The target is a lasso peptide biosynthesis PqqD family chaperone from Streptomyces.

Target sequence: MRLAQSVSTLDTDDGTVLLHERDGKFYQLNATGSEVLSRLLAGERLPDVVSGIAERSGAVRETVHRDVTALIDRLRGAGLVAP

Starting minibinder: GFPPPMIREPKKPKNFGKGAYDEENFDEAAFEAEVRKALKKAEKKNGKKFSKDAEIKSAAFDEETDILWLSIRDKGKNYLVKIDKNLNLSIYKL

Structure prediction before any mutation:
């Protein structure tokens, strides 16, 4: 997974902000979303990211997988990431 | 548990104090004027100043945090700018 062209990210005190410079649109991730994006951009595989979050949080792995997948779908739909 | 991973797009502000956000009725010129006012106030409070030729490329207001986000191009460089409800200014070089 990579950031799409013309997308900038910055970690701020309020979470990660993504700026799609061609659209002029801003997006904000919560802390969990920031972690998911950071790990996937670093090359971690989706199952490993899901398992890590589930183990640390105590959340049901299936719920974490669904929510992470939904985030990824929204990132792709907004043109913020590429394969 | 944990908070689920979420992404949101901060919305352009509602028309001045009342009503729900409505993209079809959004007054972009009024929003741009308010953004310029807020930037000038924040620059004065924080002792920071973009050049007179700086371009505000985009802006969005986050109603959940009361933070105004700006994308500014100034002297060939691009910045992400955060203005909070107390007019504190944070500048991030892109």
């Amino acid at each position: 997974m990579r950031l799409a062209q013309s997308v900038s990210t910055l970690d701020t005190d309020d979470g990660t902000v993504l700026l799609h410079e061609r659209d002029g649109k801003f997006y904000q991730l919560n802390a969990t979303g920031s972690e998911v994006l950071s790990r996937l951009l670093a090359g971690e595989r989706l199952p490993d990211v899901v398992s890590g979050i589930a183990e640390r949080s105590g959340a049901v792995r299936e719920t974490v997988h669904r929510d992470v997948t939904a985030l990824i779908d929204r990132l792709r739909g907004a043109g913020l990431v590429a394969p | 548990g944990f908070p689920p991973p979420m992404i949101r797009e901060p919305k352009k502000p509602k028309n001045f104090g009342k009503g729900a956000y409505d993209e079809e009725n959004f007054d972009e010129a009024a929003f741009e004027a308010e953004v310029r006012k807020a930037l000038k106030k924040a620059e004065k409070k924080n002792g920071k100043k973009f050049s007179k030729d700086a371009e505000i490329k985009s802006a969005a207001f986050d109603e959940e945090t009361d933070i105004l986000w700006l994308s500014i191009r100034d002297k060939g460089k691009n910045y992400l700018v955060k203005i909070d409800k107390n007019l504190n200014l944070s500048i991030y070089k892109l």

Every structure and binding effect described here is computed, not measured.

Round 1 tries P4F/M6I/R8Y. In the binder, loop residue P4 touches target D67, P4 and M6 hydrogen-bond to target N30 through their backbones, and first-strand R8 pairs with target Q28. The variant ranks worse than the start, which remains the incumbent. F4 and Y8 keep their backbone bonds, but I6 loses its bonds to N30. Disrupted strand pairing may be the cost, though no edit is isolated.

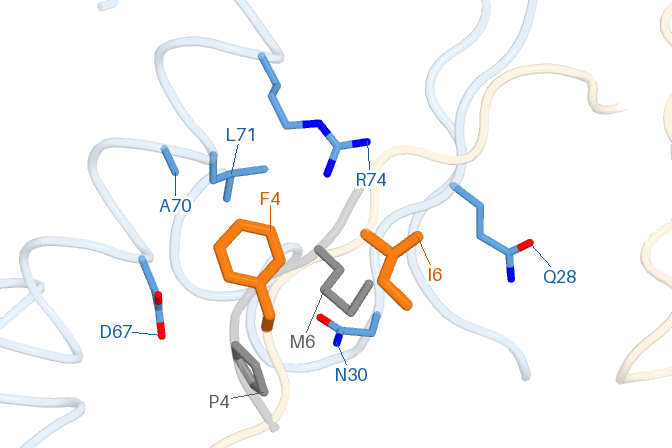
M6I and P4F near target Q28, N30 and D67, with old side chains gray, new ones orange and target residues blue. Here and below, any dashes link polar atoms that lie close in one sampled model; the text goes by what most predictions agree on, which may be fewer bonds.

Round 2 makes P10L just past the first strand, where proline rests against target F26. Predicted affinity rises, and the edit is kept. The leucine forms a backbone hydrogen bond with F26 and also reaches target Y27 and Q28. Proline has no amide hydrogen to donate, so replacing it probably extends the pairing between the chains.

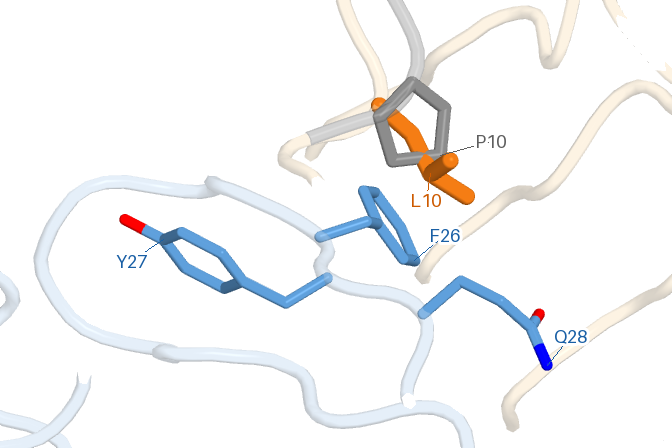
P10L beside target F26, Y27 and Q28.

Round 3 tests E9V/W69F. First-strand E9 touches target Y27, while third-strand W69 covers target L10, T12, V17 and F26. The calculation disfavors the pair. V9 still meets Y27, but F69 retains only V17 and F26, suggesting that the smaller ring covers this largely nonpolar patch less well.

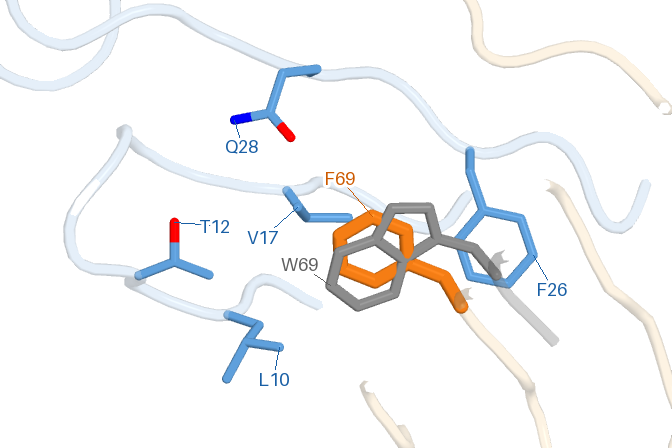
W69F facing target L10, T12, V17 and F26.

Round 4 combines E9K/A60M/L80F. Binder E9 contacts target Y27, second-strand A60 contacts target F26, and fourth-strand L80 contacts target L10 and F26. The combination outperforms the incumbent in silico and replaces it. F80 adds target S8, T9, V17 and L19, M60 stays on F26, and K9 approaches the like-charged target K25. Fuller hydrophobic packing may outweigh that repulsion, but the edits cannot be credited separately here.

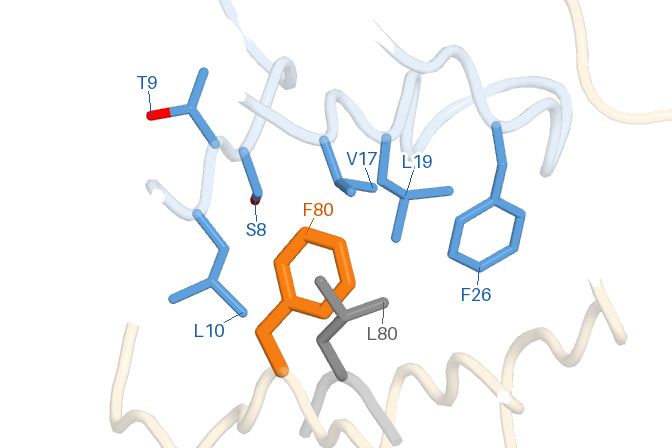
L80F among target S8, T9, L10, V17, L19 and F26.

Round 5 places L94H at the binder's C-terminus, which touches target S8. The ranking hardly moves, so leucine stays. Histidine only grazes S8, implying that this peripheral contact matters little.

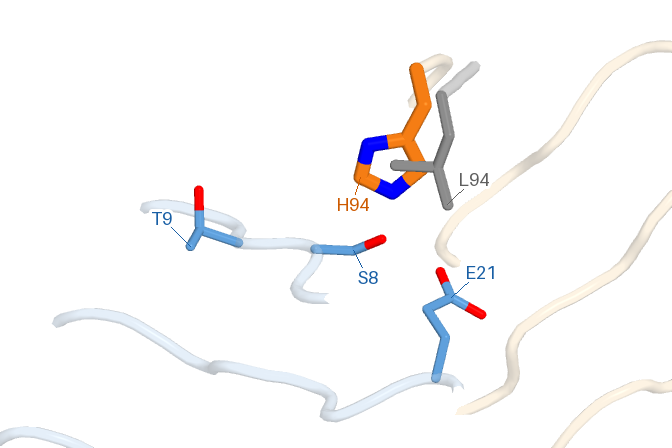
L94H near target S8, T9 and E21.

Round 6 introduces R8W/Y92D. Binder R8 pairs with and lies against target Q28, and fifth-strand Y92 leans on target L10. The variant ranks far worse. No reliable bound arrangement emerges, leaving no contacts to interpret. Either a bulky ring on the pairing strand or a charge beside a leucine could be responsible.

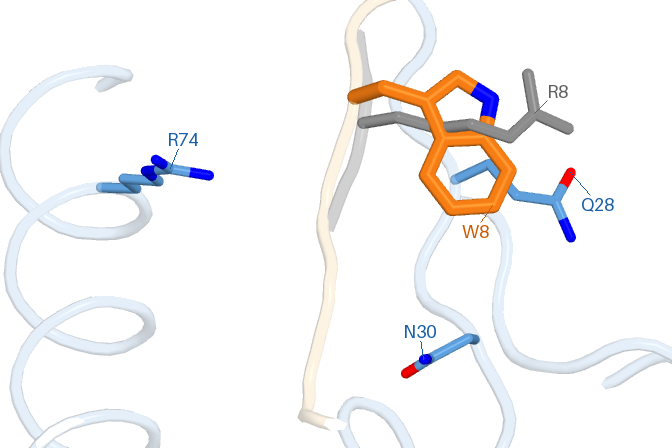
R8W with target Q28, N30 and R74.

Round 7 tries I7V/K9R. Binder I7 sits among target Y27, L29, L71, R74 and L75, and K9 against target K25 and Y27. Predicted binding is essentially unchanged, and neither edit is adopted. V7 gives up L75, while R9 touches only Y27. Both changes may be mild, or reduced repulsion may offset lost packing.

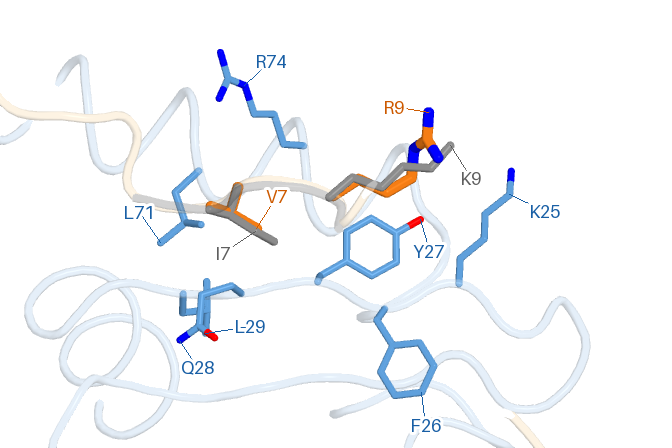
I7V and K9R near target K25, Y27, L29, L71 and R74.

Round 8 applies K9L/F80L. Binder K9 still neighbors target K25 and Y27, and F80 spans the patch around target V17. The calculation favors this pair, making it the incumbent. L9 keeps both neighbors, while the restored binder L80 touches just target L10, V17 and F26. Leucine at position 9 plausibly supplies packing without charge repulsion, and the broader reach of F80 appears dispensable.

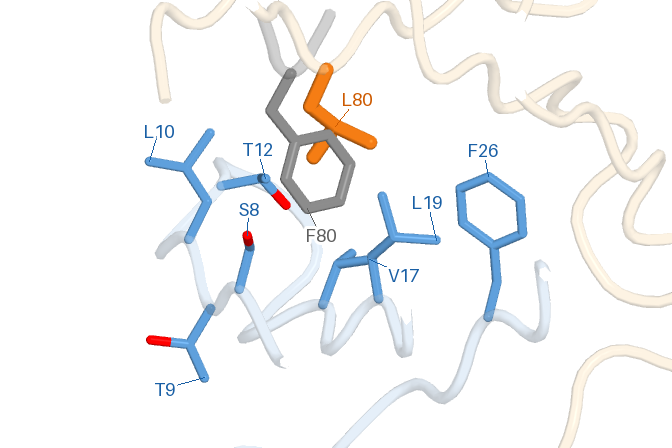
F80L opposite target L10, V17, L19 and F26.

Round 9 tests M6F/I7L. Binder M6 now pairs with target N30 and lies against target T32, G33, D67 and L71, while I7 touches target Y27, L29, L71 and R74. Predicted affinity falls, and both edits are dropped. F6 contacts only N30, and L7 trades L71 for target L75 and L80. Leucine may fit this site less well than a beta-branched residue, although its effect is not separated from that of F6.

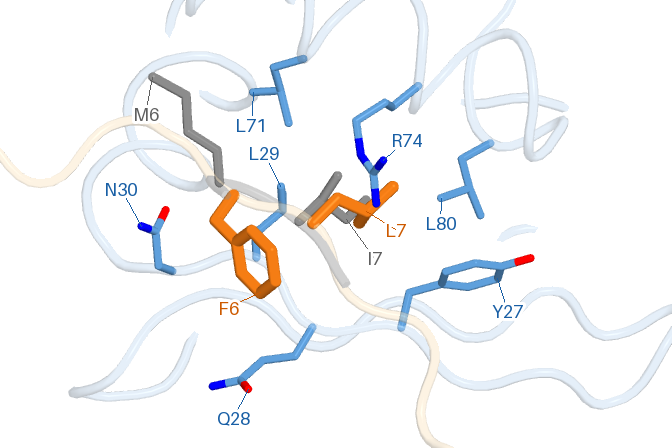
I7L and M6F near target Y27, L29, N30, L71 and L80.

Round 10 makes L9E/P13G. Binder L9 lies against target K25 and Y27, whereas loop residue P13 has no lasting target contact. The pair is predicted to weaken binding greatly. E9 keeps only Y27, forming no salt bridge with K25, and G13 gains no contact. Lost nonpolar packing, a floppier loop, or both could account for the drop.

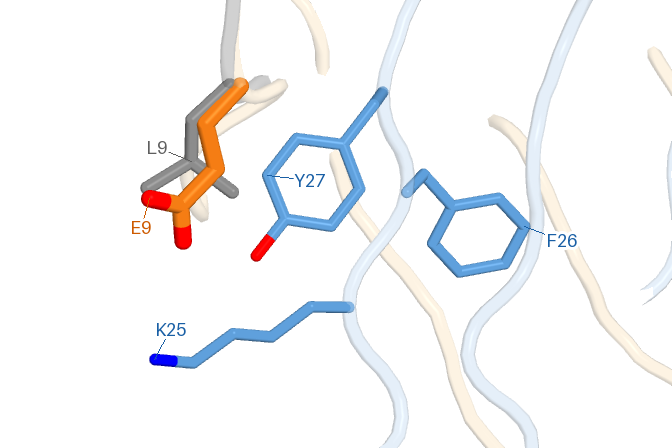
L9E beside target K25, F26 and Y27.

Round 11 makes the single reversion M60A, where methionine meets target F26. It underperforms in silico, so M60 stays. Alanine still touches F26, but neighboring binder S58 no longer does. The longer side chain probably covers the ring more fully, which supports a contribution from A60M in round 4.

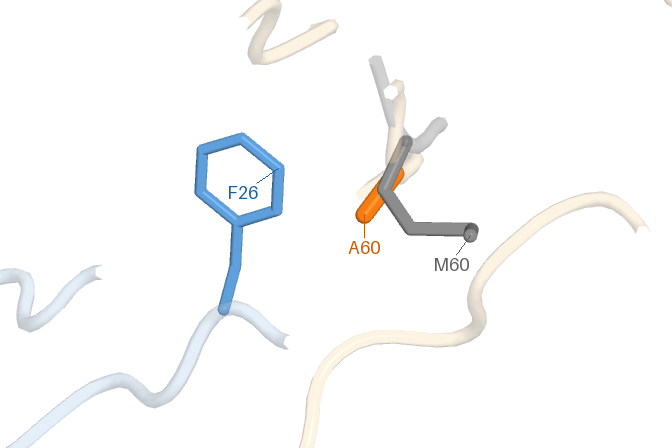
M60A next to target F26.

Round 12 tries L70M on the third strand, where leucine only brushes target F26. The result is about level, and the incumbent stands. Methionine makes equally marginal contact, so the position seems to offer little leverage.

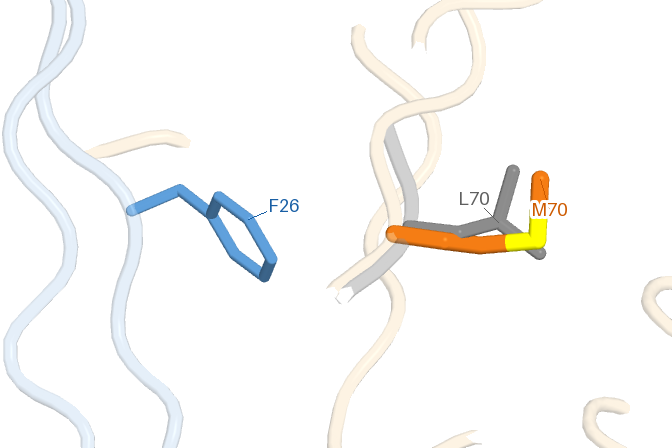
L70M with target F26.

Round 13 introduces M6R, replacing the methionine that pairs with target N30 and touches target T32, G33, D67 and L71. The edit is predicted to strengthen binding and is carried forward. R6 sheds that packing but keeps the pairing and adds another backbone bond to N30. Binder P3 and P4 gain backbone bonds to target T32 and N30, respectively, and binder F2 reaches target S57. The benefit may therefore come from a better-seated N-terminal loop, since no arginine salt bridge appears.

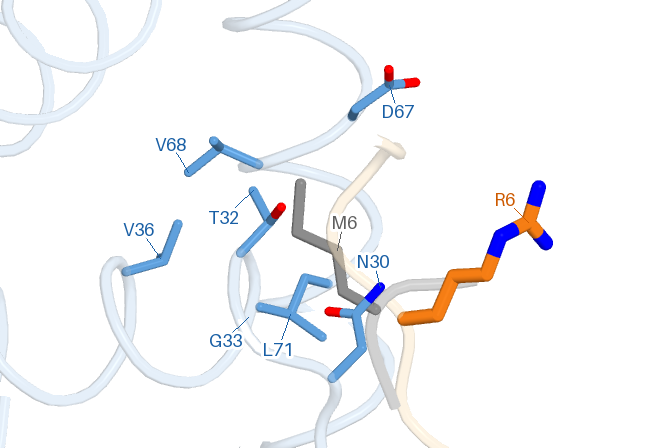
M6R near target N30, T32, G33, D67 and L71.

Round 14 combines L10A/F16R/S58F. Binder L10 spans target F26, Y27 and Q28, loop residue F16 has no persistent target contact, and second-strand S58 touches target G24. The calculation strongly disfavors the set. A10 keeps its backbone bond but loses Y27 and Q28, while F58 adds target K25 and F26. Losing the leucine's packing is a plausible cause, though crowding at position 58 or a disturbed fold around position 16 could contribute.

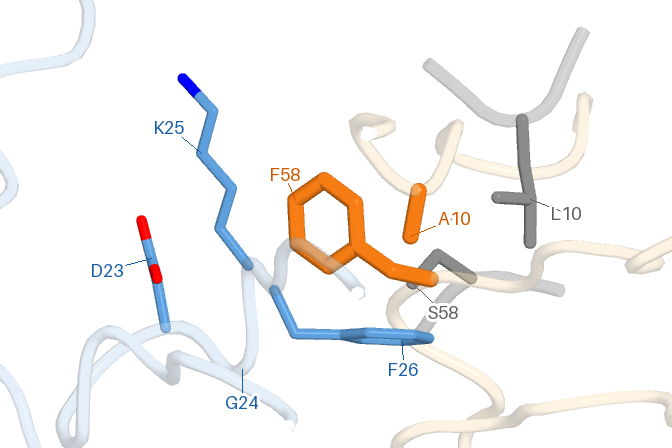
S58F and L10A near target G24, K25 and F26, with the old binder laid onto the new pose.

Round 15 tests Y92W, where tyrosine contacts target L10. Predicted affinity holds steady, and tyrosine is retained. Tryptophan meets the same leucine, suggesting that either aromatic ring serves.

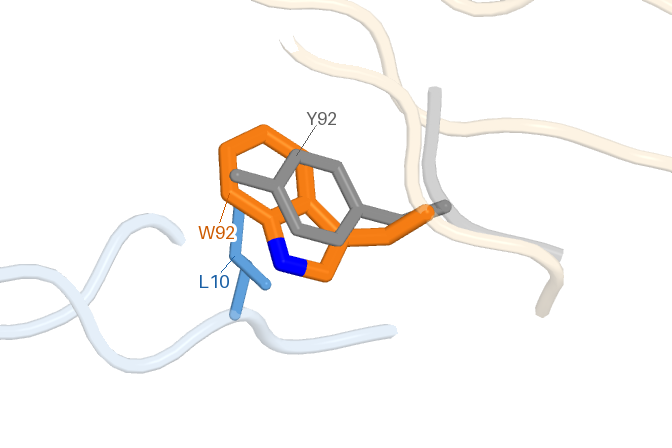
Y92W against target L10.

Round 16 applies K52A/S58Y. Binder K52 lies in a loop without stable target contact, and S58 touches target G24. The pair ranks about the same and is not kept. Y58 adds target L19, E21, D23 and F26 and hydrogen-bonds to the E21 backbone, while binder K57 forms a salt bridge with E21. These gains do not explain the flat result; perhaps stripping water from polar groups cancels them.

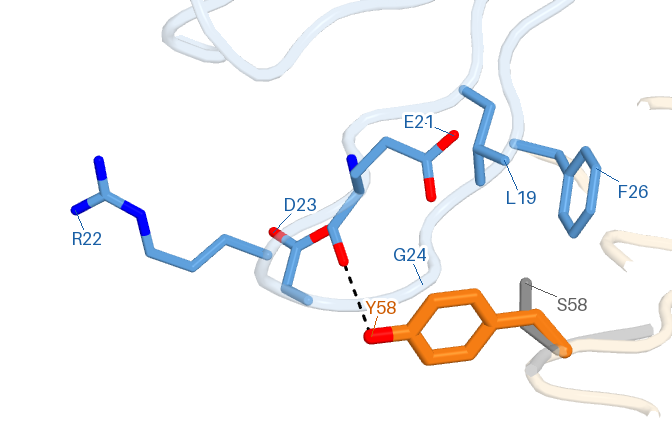
S58Y among target L19, E21, D23, G24 and F26.

Round 17 makes P5Q/Y92M. Binder P5, in the N-terminal loop, nestles among target helix residues T32, D67, V68 and L71, and Y92 touches target L10. Predicted affinity falls sharply, leaving the incumbent in place. Q5 gains target G33 and V36 but loses V68, while M92 still meets target L10. A flexible, polar glutamine probably suits this partly hydrophobic site less well than rigid proline, but losing the ring at position 92 may also matter.

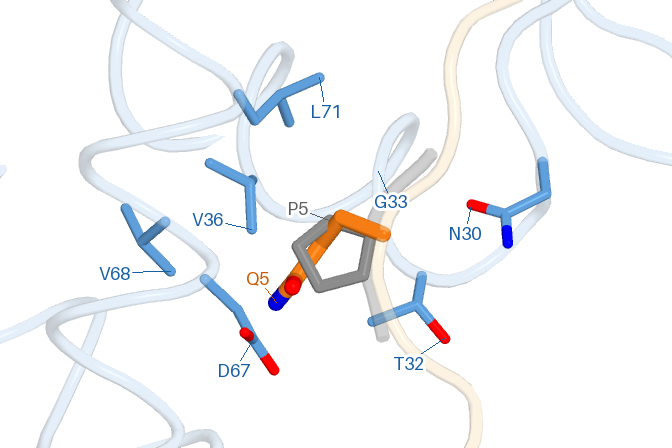
P5Q among target T32, G33, V36, D67, V68 and L71.

The best design overall is the incumbent from round 13. It carries M6R/E9L/P10L/A60M, ranks far better than the start and has a confidently predicted interface.

Final sequence: GFPPPRIRLLKKPKNFGKGAYDEENFDEAAFEAEVRKALKKAEKKNGKKFSKDAEIKSAMFDEETDILWLSIRDKGKNYLVKIDKNLNLSIYKL

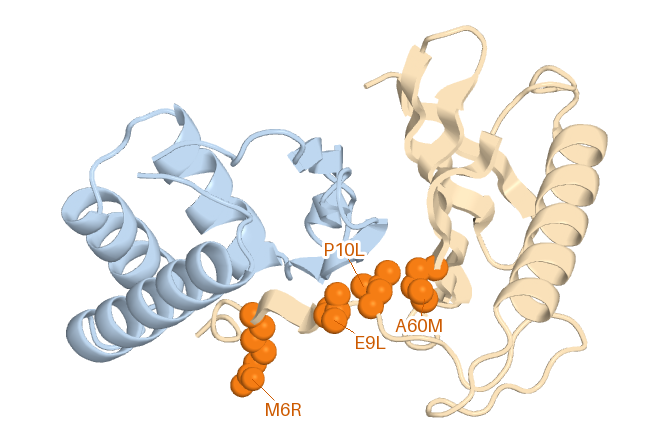
The whole final complex, with the target pale blue, the binder pale orange and side chains that differ from the start as orange spheres.

Against this target, the predictions favor a binder whose positions 6, 8 and 10 pair backbone to backbone with target N30, Q28 and F26. Single edits give the firmest guidance: leucine over proline at binder position 10, arginine over methionine at 6, and methionine over alanine at 60, against target F26.

Combined edits suggest, less certainly, that the binder should have proline at 5 against the target's helices, isoleucine or valine at 7, leucine at 9 beside target K25 and Y27, tryptophan at 69 over the nonpolar patch, and an aromatic ring at 92. Arginine at 8 and leucine at 80 suffice. The same evidence cautions against isoleucine at 6, aromatic residues at 8, glutamate at 9, alanine at 10 and aspartate at 92. Extra contacts from position 58 bring no evident gain: the predictions chiefly favor intact backbone pairing, flanked by nonpolar side chains that cover target F26 and Y27.